User: How does this nanobody sit on the ribonuclease VapC51 from the Mycobacterium tuberculosis complex?

Target: MALKYLLDTSVIKRLSRPAVRRAVEPLAEAGAVARTQITDLEVGYSARNETEWQRLMVALSAFDLIESTASHHRRALGIQRLLAARSQRGRKIPDLLIAAAGEEHGLVVLHYDADFDLIAAVTGQPCQWIVPAGTID

Starting design: EVQLVESGGGLVQPGRSLTLSCAASGFFFFLTLDGWYRQAPGKQRELVAAIAREATLYADSVKGRFTISRDNAKNSIYLQMNSLRPEDTALYYCARSDVTFGEPLEEVWGQGTQVTVSS

Predicted structure:
């Protein structure tokens, strides 16, 4: 199955919500969903010990890994510049990197974060709310 | 109500092999993280091996000797234990967790199966 989607951390952190899980599960089972290393860092940030960290990393294998690259970082800076030109600064660094990776790999970014509406307005890339905005916290 | 039942334990000589099985009842979820743990007398329970979709994790002490596998159709988890050593003697438990990132991991445990390795 070919990759079609790239998950933002906002989705992964909400997998406890049934609506989010129902939306993600069939795509992940089909092998259509990737993650980047930024998500791995954000998930691992909260681990309380090495064993918990290792178990979380094994669980992330449910999503295919796209490795972060220098090209993603250069494009993320470019996106930041475009947002600054619109007085829309202050977008989180992980969002910029995830957007850059999604754009370069031709993947639809799945998210629950309004920042991607602003990013998509300057890049033209497809971004999709995993569930309608405002239906969960 | 997920229930886990281990089997396959026993008394074996060093250098021999055993296969542990864990039959799960209840639902299967693609984000299920399954694992084998062991507890020797007077020690804390420790992770032996874990498995998710395509990734595995092994404790350093068992790498190259033990293999975890999962059969989703049978809702079963296995531990192939080769080249057994006396220090592998322990009560072996399987565990299942539905991983929800950003929340503490919660596990369901079996009752355990004893493995004793001695000459």
């Amino acid at each position: 199955m070919a990759l079609k989607y790239l998950l933002d951390t906002s989705v992964i952190k909400r997998l406890s919500r049934p609506a989010v899980r129902r939306a993600v599960e069939p795509l992940a089972e089909a092998g259509a969903v990737a993650r980047t290393q930024i998500t791995d860092l954000e998930v691992g940030y909260s681990a309380r010990n090495e064993t918990e960290w290792q178990r979380l990393m094994v669980a992330l294998s449910a999503f295919d890994l796209i490795e972060s690259t220098a090209s993603h970082h250069r494009r993320a800076l470019g996106i930041q510049r475009l947002l600054a030109a619109r007085s829309q600064r202050g977008r989180k660094i992980p969002d910029l990197l995830i957007a850059a990776a999604g754009e370069e790999h031709g993947l639809v970014v799945l998210h629950y974060d309004a920042d991607f509406d602003l990013i998509a307005a300057v890049t033209g890339q497809p971004c999709q709310w995993i569930v309608p905005a405002g239906t969960i916290d | 109500e997920v229930q886990l039942v281990e089997s396959g334990g026993g008394l074996v000589q060093p250098g021999r092999s055993l296969t542990l099985s864990c039959a799960a009842s209840g639902f299967f979820f693609f984000l299920t993280l399954d694992g084998w743990y062991r507890q020797a007398p007077g020690k804390q329970r420790e992770l032996v091996a874990a498995i998710a979709r395509e990734a595995t994790l092994y404790a350093d002490s068992v790498k190259g000797r033990f293999t975890i596998s999962r059969d989703n159709a049978k809702n079963s988890i296995y531990l192939q234990m080769n080249s057994l050593r006396p220090e592998d003697t322990a009560l072996y438990y399987c565990a299942r967790s539905d991983v929800t990132f950003g929340e503490p991991l919660e596990e369901v445990w079996g009752q355990g199966t004893q493995v004793t390795v001695s000459s």

Reply: All structures and binding effects here are computed, not measured. Numbering runs sequentially along each chain.

In the binder's CDR3, Phe101 nestles among target Ile12, Leu15, Val43, Leu56, Ala59 and Leu60. Binder Leu33, Tyr37, Leu47, Leu105 and Glu107 surround target Arg55. CDR1 also meets the target helix spanning Arg21 to Glu29, while CDR2 lies along Gln54 to Ala62. Each mutant is compared with its parent, the best design so far.

User: What does p.Arg53Phe + p.Phe101Tyr do?

Reply: This mutant is less likely to bind, by the model, so the parent stays. In CDR2, Phe53 loses arginine's hydrogen bond to the target's Ala62 backbone. Tyr101 keeps only target Ile12 and Val43, perhaps because its hydroxyl suits the oily pocket poorly. Either change could be responsible.

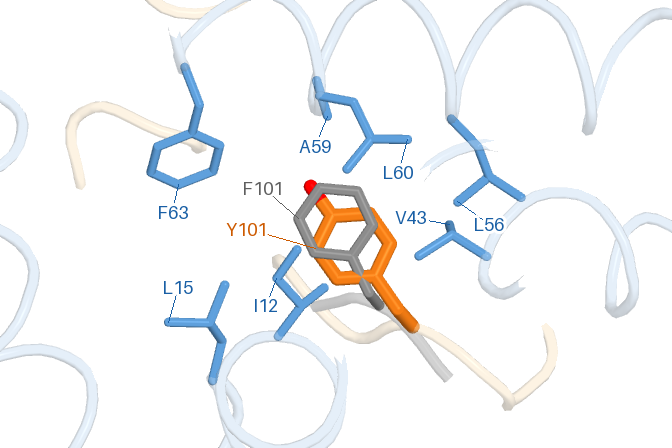
Binder p.Phe101Tyr near Ile12, Val43 and Leu60, with the old side chain gray, the new orange and target residues blue. Only one of the repeated predictions is pictured each time, with dashes for its possible hydrogen bonds; the text follows the consensus of the predictions, so the two can differ.

User: And p.Leu33Asp + p.Thr56Phe?

Reply: The model makes binding far less likely, and both are dropped. In the parent, CDR1's Leu33 rests against target Arg55, and CDR2's Thr56 grazes target Val58. The mutant cannot be placed reliably, so its contacts offer no explanation.

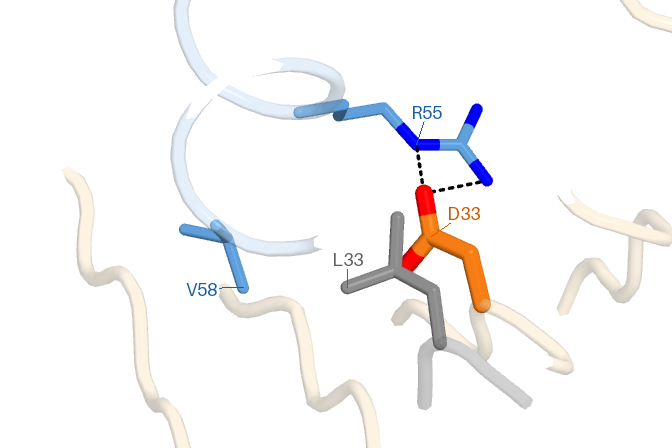
Binder p.Leu33Asp with target Arg55 and Val58.

User: What about p.Glu54Lys?

Reply: It is more likely to bind, by the model, and becomes the parent. Where glutamate only brushed target Ser61, this CDR2 lysine lies against it, makes a backbone hydrogen bond to it and forms a salt bridge with target Asp64. Complementary charge plausibly helps, although binder Arg53 loses its bond to target Ala62.

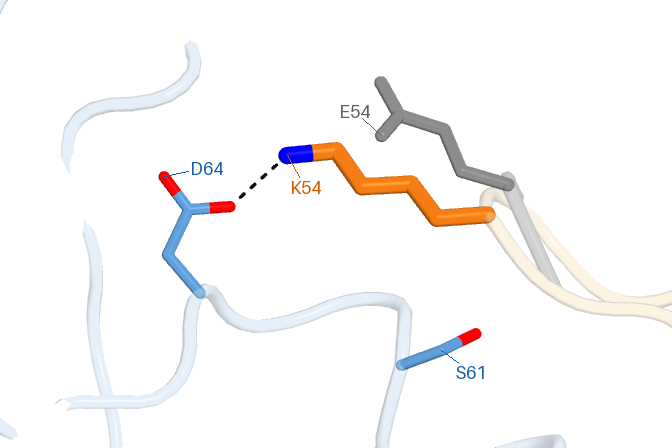
Binder p.Glu54Lys with target Ser61 and Asp64.

User: How does p.Glu107Asp fare?

Reply: Binding is predicted to be more likely, and the change carries forward. The shorter CDR3 acid keeps the salt bridge to target Arg55 without otherwise leaning on it. It may fit more comfortably, but the contacts do not establish why.

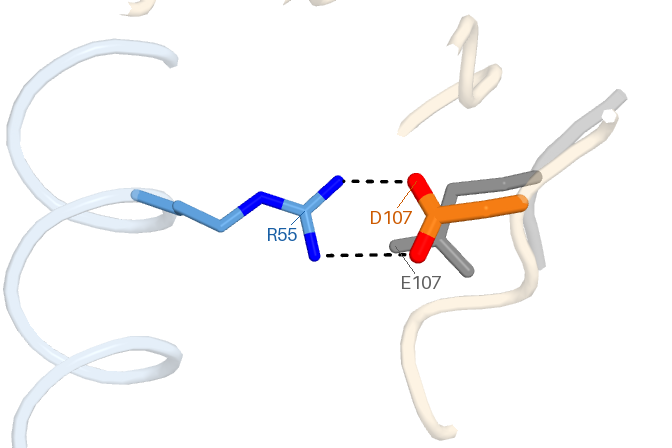
Binder p.Glu107Asp with target Arg55.

User: And p.Gly102Ala?

Reply: By the model, it is about as likely to bind, so glycine stays. The added CDR3 methyl turns a glancing contact with target Lys13 into a fuller one, and binder Phe101 gains a backbone hydrogen bond there, without evident benefit.

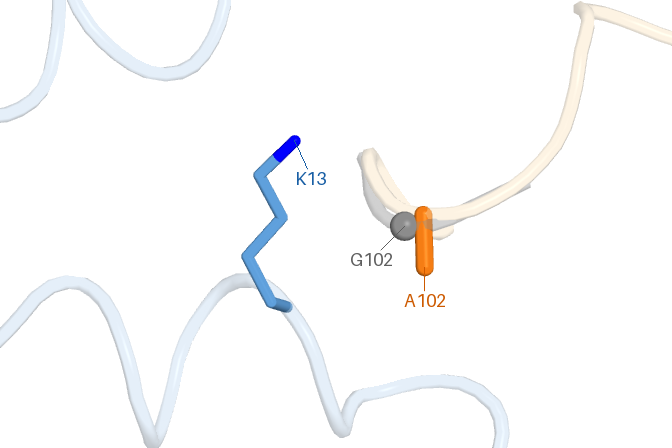
Binder p.Gly102Ala with target Lys13.

User: What happens with p.Phe101Gln?

Reply: The model finds binding less likely, so phenylalanine remains. Polar glutamine makes no lasting contact where the ring reached across the target's hydrophobic pocket. This single change suggests that filling the pocket matters.

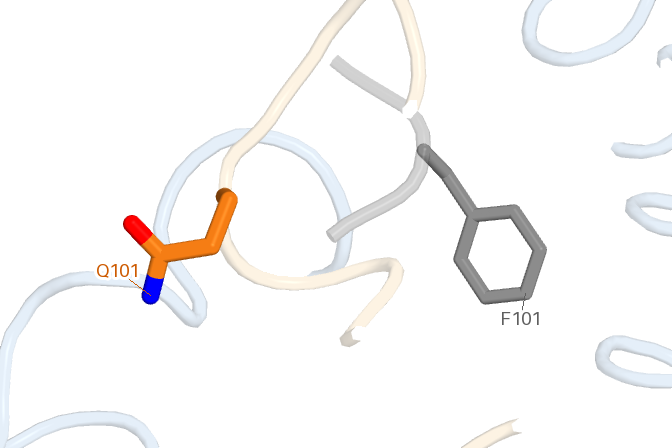
Binder p.Phe101Gln, with the old binder laid onto the new pose.

User: What about p.Arg53Phe + p.Lys54Tyr?

Reply: This pair is predicted less likely to bind and is set aside. Position 53 loses the hydrogen bonds that this parent makes to the backbone of target Ala28 and Glu29. Tyr54 still holds target Ser61 but cannot form the salt bridge with Asp64. Either polar loss could matter.

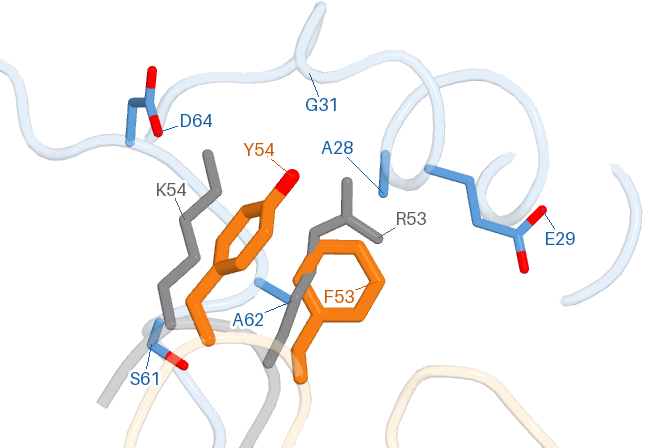
Binder p.Arg53Phe + p.Lys54Tyr with target Ala28, Glu29, Ser61 and Asp64.

User: And p.Leu57Tyr?

Reply: The modelled likelihood of binding hardly moves, and the parent stays. Leucine in CDR2 touches target Gln54 and Val58, whereas tyrosine touches only Gln54, so its Val58 contact appears dispensable.

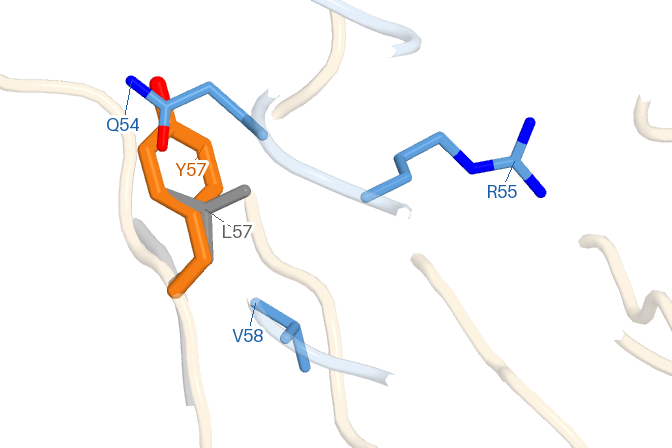
Binder p.Leu57Tyr with target Gln54, Arg55 and Val58.

User: What does p.Phe29Ile do?

Reply: It leaves binding about as likely in the model and is not kept. The CDR1 ring lay against target Arg21 and Glu25, which isoleucine merely skims. New contacts, including a backbone hydrogen bond from binder Val99 to target Arg21, may compensate.

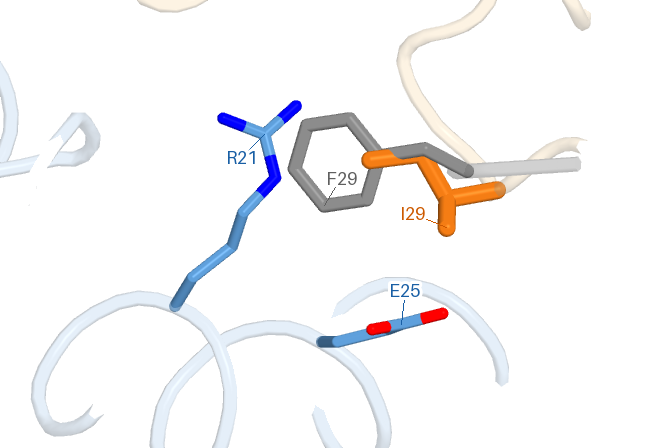
Binder p.Phe29Ile with target Arg21 and Glu25.

User: And p.Phe29Thr + p.Leu57Tyr?

Reply: This mutant is more likely to bind, by the model, and becomes the parent. Small, polar Thr29 only grazes target Arg21, and Tyr57 again keeps just target Gln54. Binder Phe30 gains target Val24 and loses Ala62. Since Tyr57 alone made little difference, threonine or the combination presumably helps, perhaps by letting CDR1 resettle.

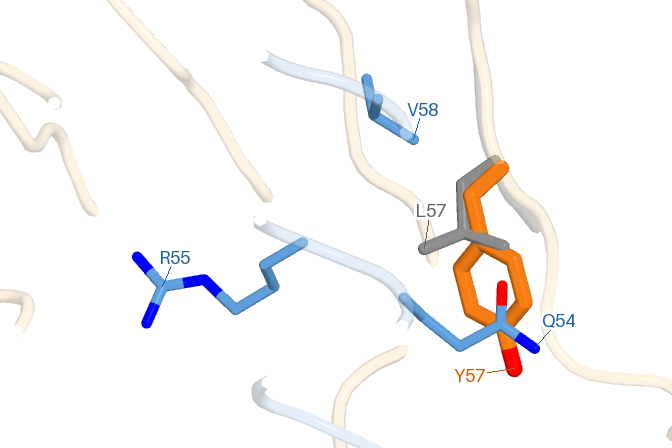
Binder p.Leu57Tyr beside target Gln54, Arg55 and Val58.

User: How about p.Leu33Phe?

Reply: Binding becomes far less likely in the prediction, so leucine stays. Both side chains touch target Arg55 and Val58, but the binder's framework Leu47 loses Arg55. The bulkier ring may crowd this area, though the contacts hardly explain so large a drop.

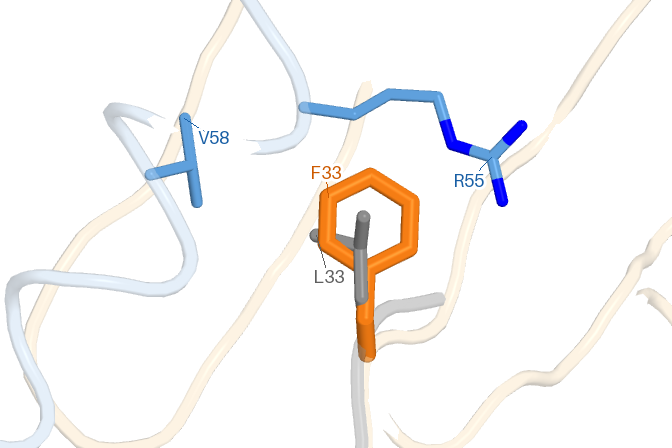
Binder p.Leu33Phe with target Arg55 and Val58.

User: What follows from p.Leu105Met + p.Asp107Lys?

Reply: The model rates it less likely to bind, and neither is kept. Met105 preserves leucine's contacts with target Arg55 and Leu56, while Lys107 replaces the salt bridge with a positive charge beside Arg55. Repulsion is a plausible cause, although the changes are not separated.

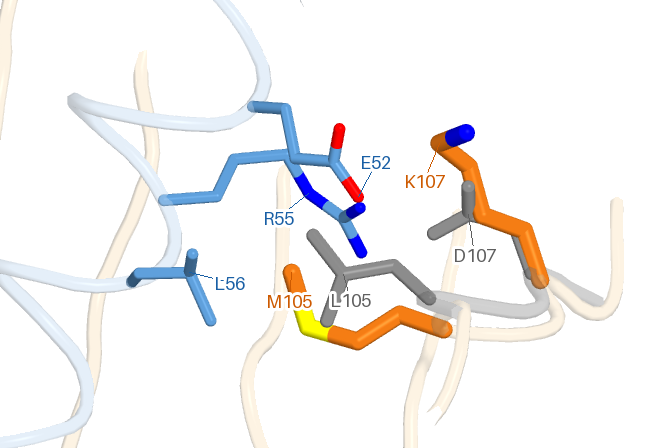
Binder p.Leu105Met + p.Asp107Lys with target Glu52, Arg55 and Leu56.

User: And p.Thr29Arg + p.Phe101Trp?

Reply: It is far less likely to bind, by the model, so the parent stands. Arg29 brings like charge against target Arg21. Trp101 retains only Ile12 and Val43 of the target pocket, perhaps being too large to fit. Both may contribute.

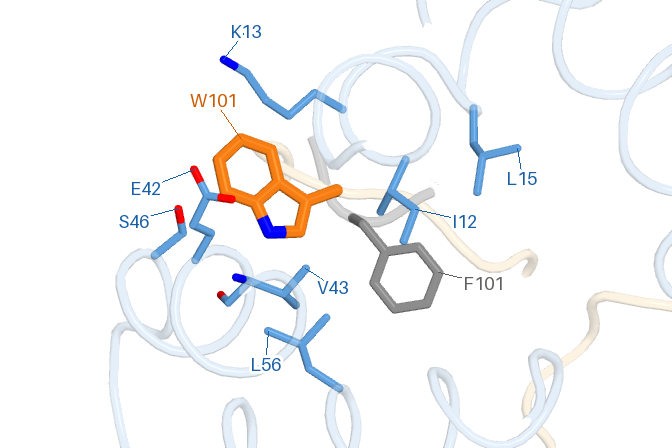
Binder p.Phe101Trp with target Ile12, Leu15, Val43 and Leu56.

User: What about p.Phe101Leu + p.Leu105Glu?

Reply: Predicted binding is far less likely, and both are discarded. Smaller Leu101 reaches only target Ile12 and Leu60. Glu105 loses target Arg55 and Leu56, despite a charge that could attract arginine. Thinner hydrophobic contact at both CDR3 positions probably underlies the decline.

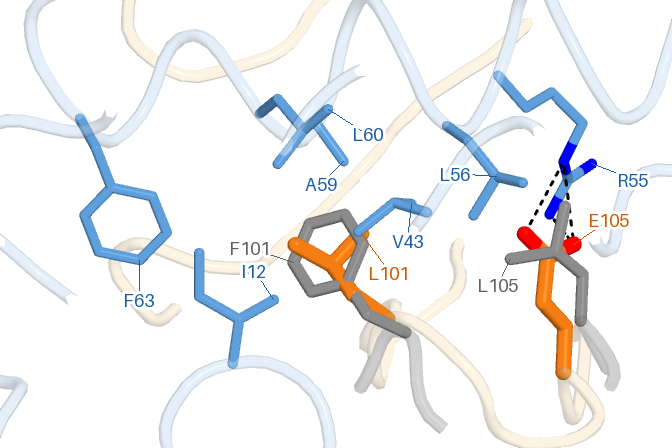
Binder p.Phe101Leu + p.Leu105Glu with target Ile12, Arg55, Leu56 and Leu60.

User: How does p.Tyr57Met fare?

Reply: The model finds it about as likely to bind, so tyrosine stays. Flexible methionine keeps target Gln54 and regains Val58, again suggesting a tolerant position.

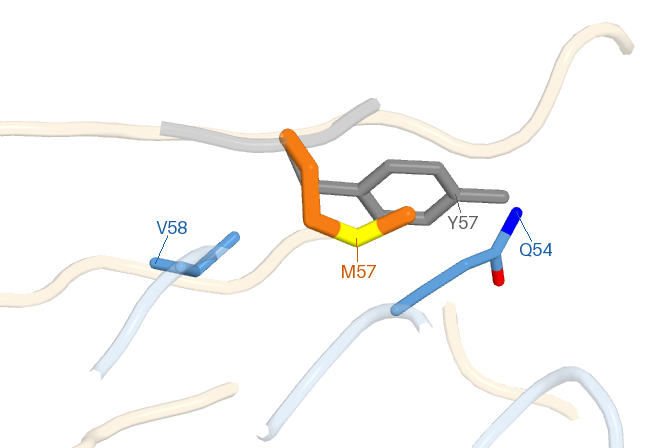
Binder p.Tyr57Met with target Gln54 and Val58.

User: And p.Gly102Glu?

Reply: The predicted chance of binding is essentially unchanged, and glycine remains. Glu102 rests against target Lys13 and hydrogen-bonds to Ser16, but binder Glu103 loses its own bond to that serine, possibly an even trade.

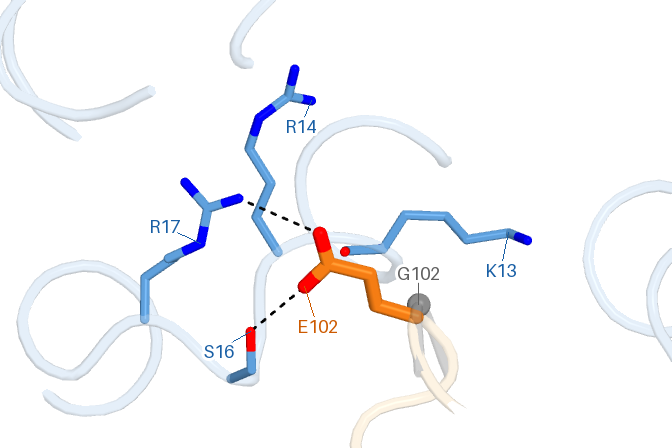
Binder p.Gly102Glu with target Lys13 and Ser16.

User: Which design is best overall?

Reply: The one carrying p.Phe29Thr + p.Glu54Lys + p.Leu57Tyr + p.Glu107Asp, which by the model is far more likely to bind than the start and has a confidently predicted interface.

Its sequence: EVQLVESGGGLVQPGRSLTLSCAASGFFTFLTLDGWYRQAPGKQRELVAAIARKATYYADSVKGRFTISRDNAKNSIYLQMNSLRPEDTALYYCARSDVTFGEPLEDVWGQGTQVTVSS

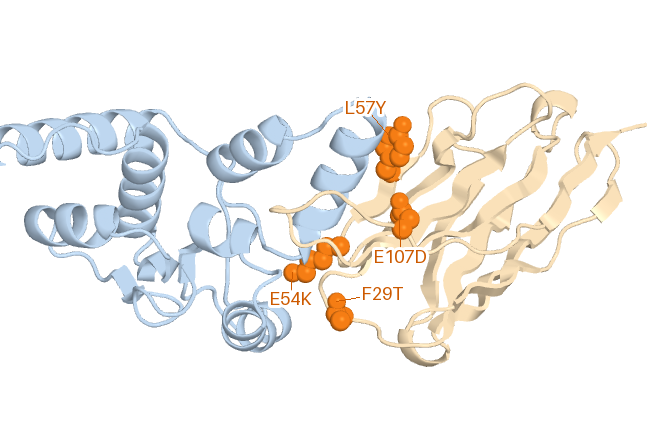
The final complex, target pale blue and binder pale orange, with side chains that differ from the start as orange spheres.

User: What does this target want from a binder?

Reply: The predictions favor phenylalanine at binder position 101, filling the hydrophobic pocket. Around target Arg55, they favor binder leucines at 33 and 105 and a short acid at 107, alongside framework Tyr37 and Leu47. In CDR2, they favor Lys54 facing target Asp64, with Arg53 available to bond to the target backbone. Binder Thr29 does well in combination with Tyr57, while positions 57 and 102 tolerate some variety.

They argue against glutamine at binder position 101 and a bulky ring at 33. Less certainly, because the evidence comes from paired changes, they discourage other replacements at 101, acids at 33 or 105, aromatics at 53 and 54, and positive charges beside target Arg21 or Arg55.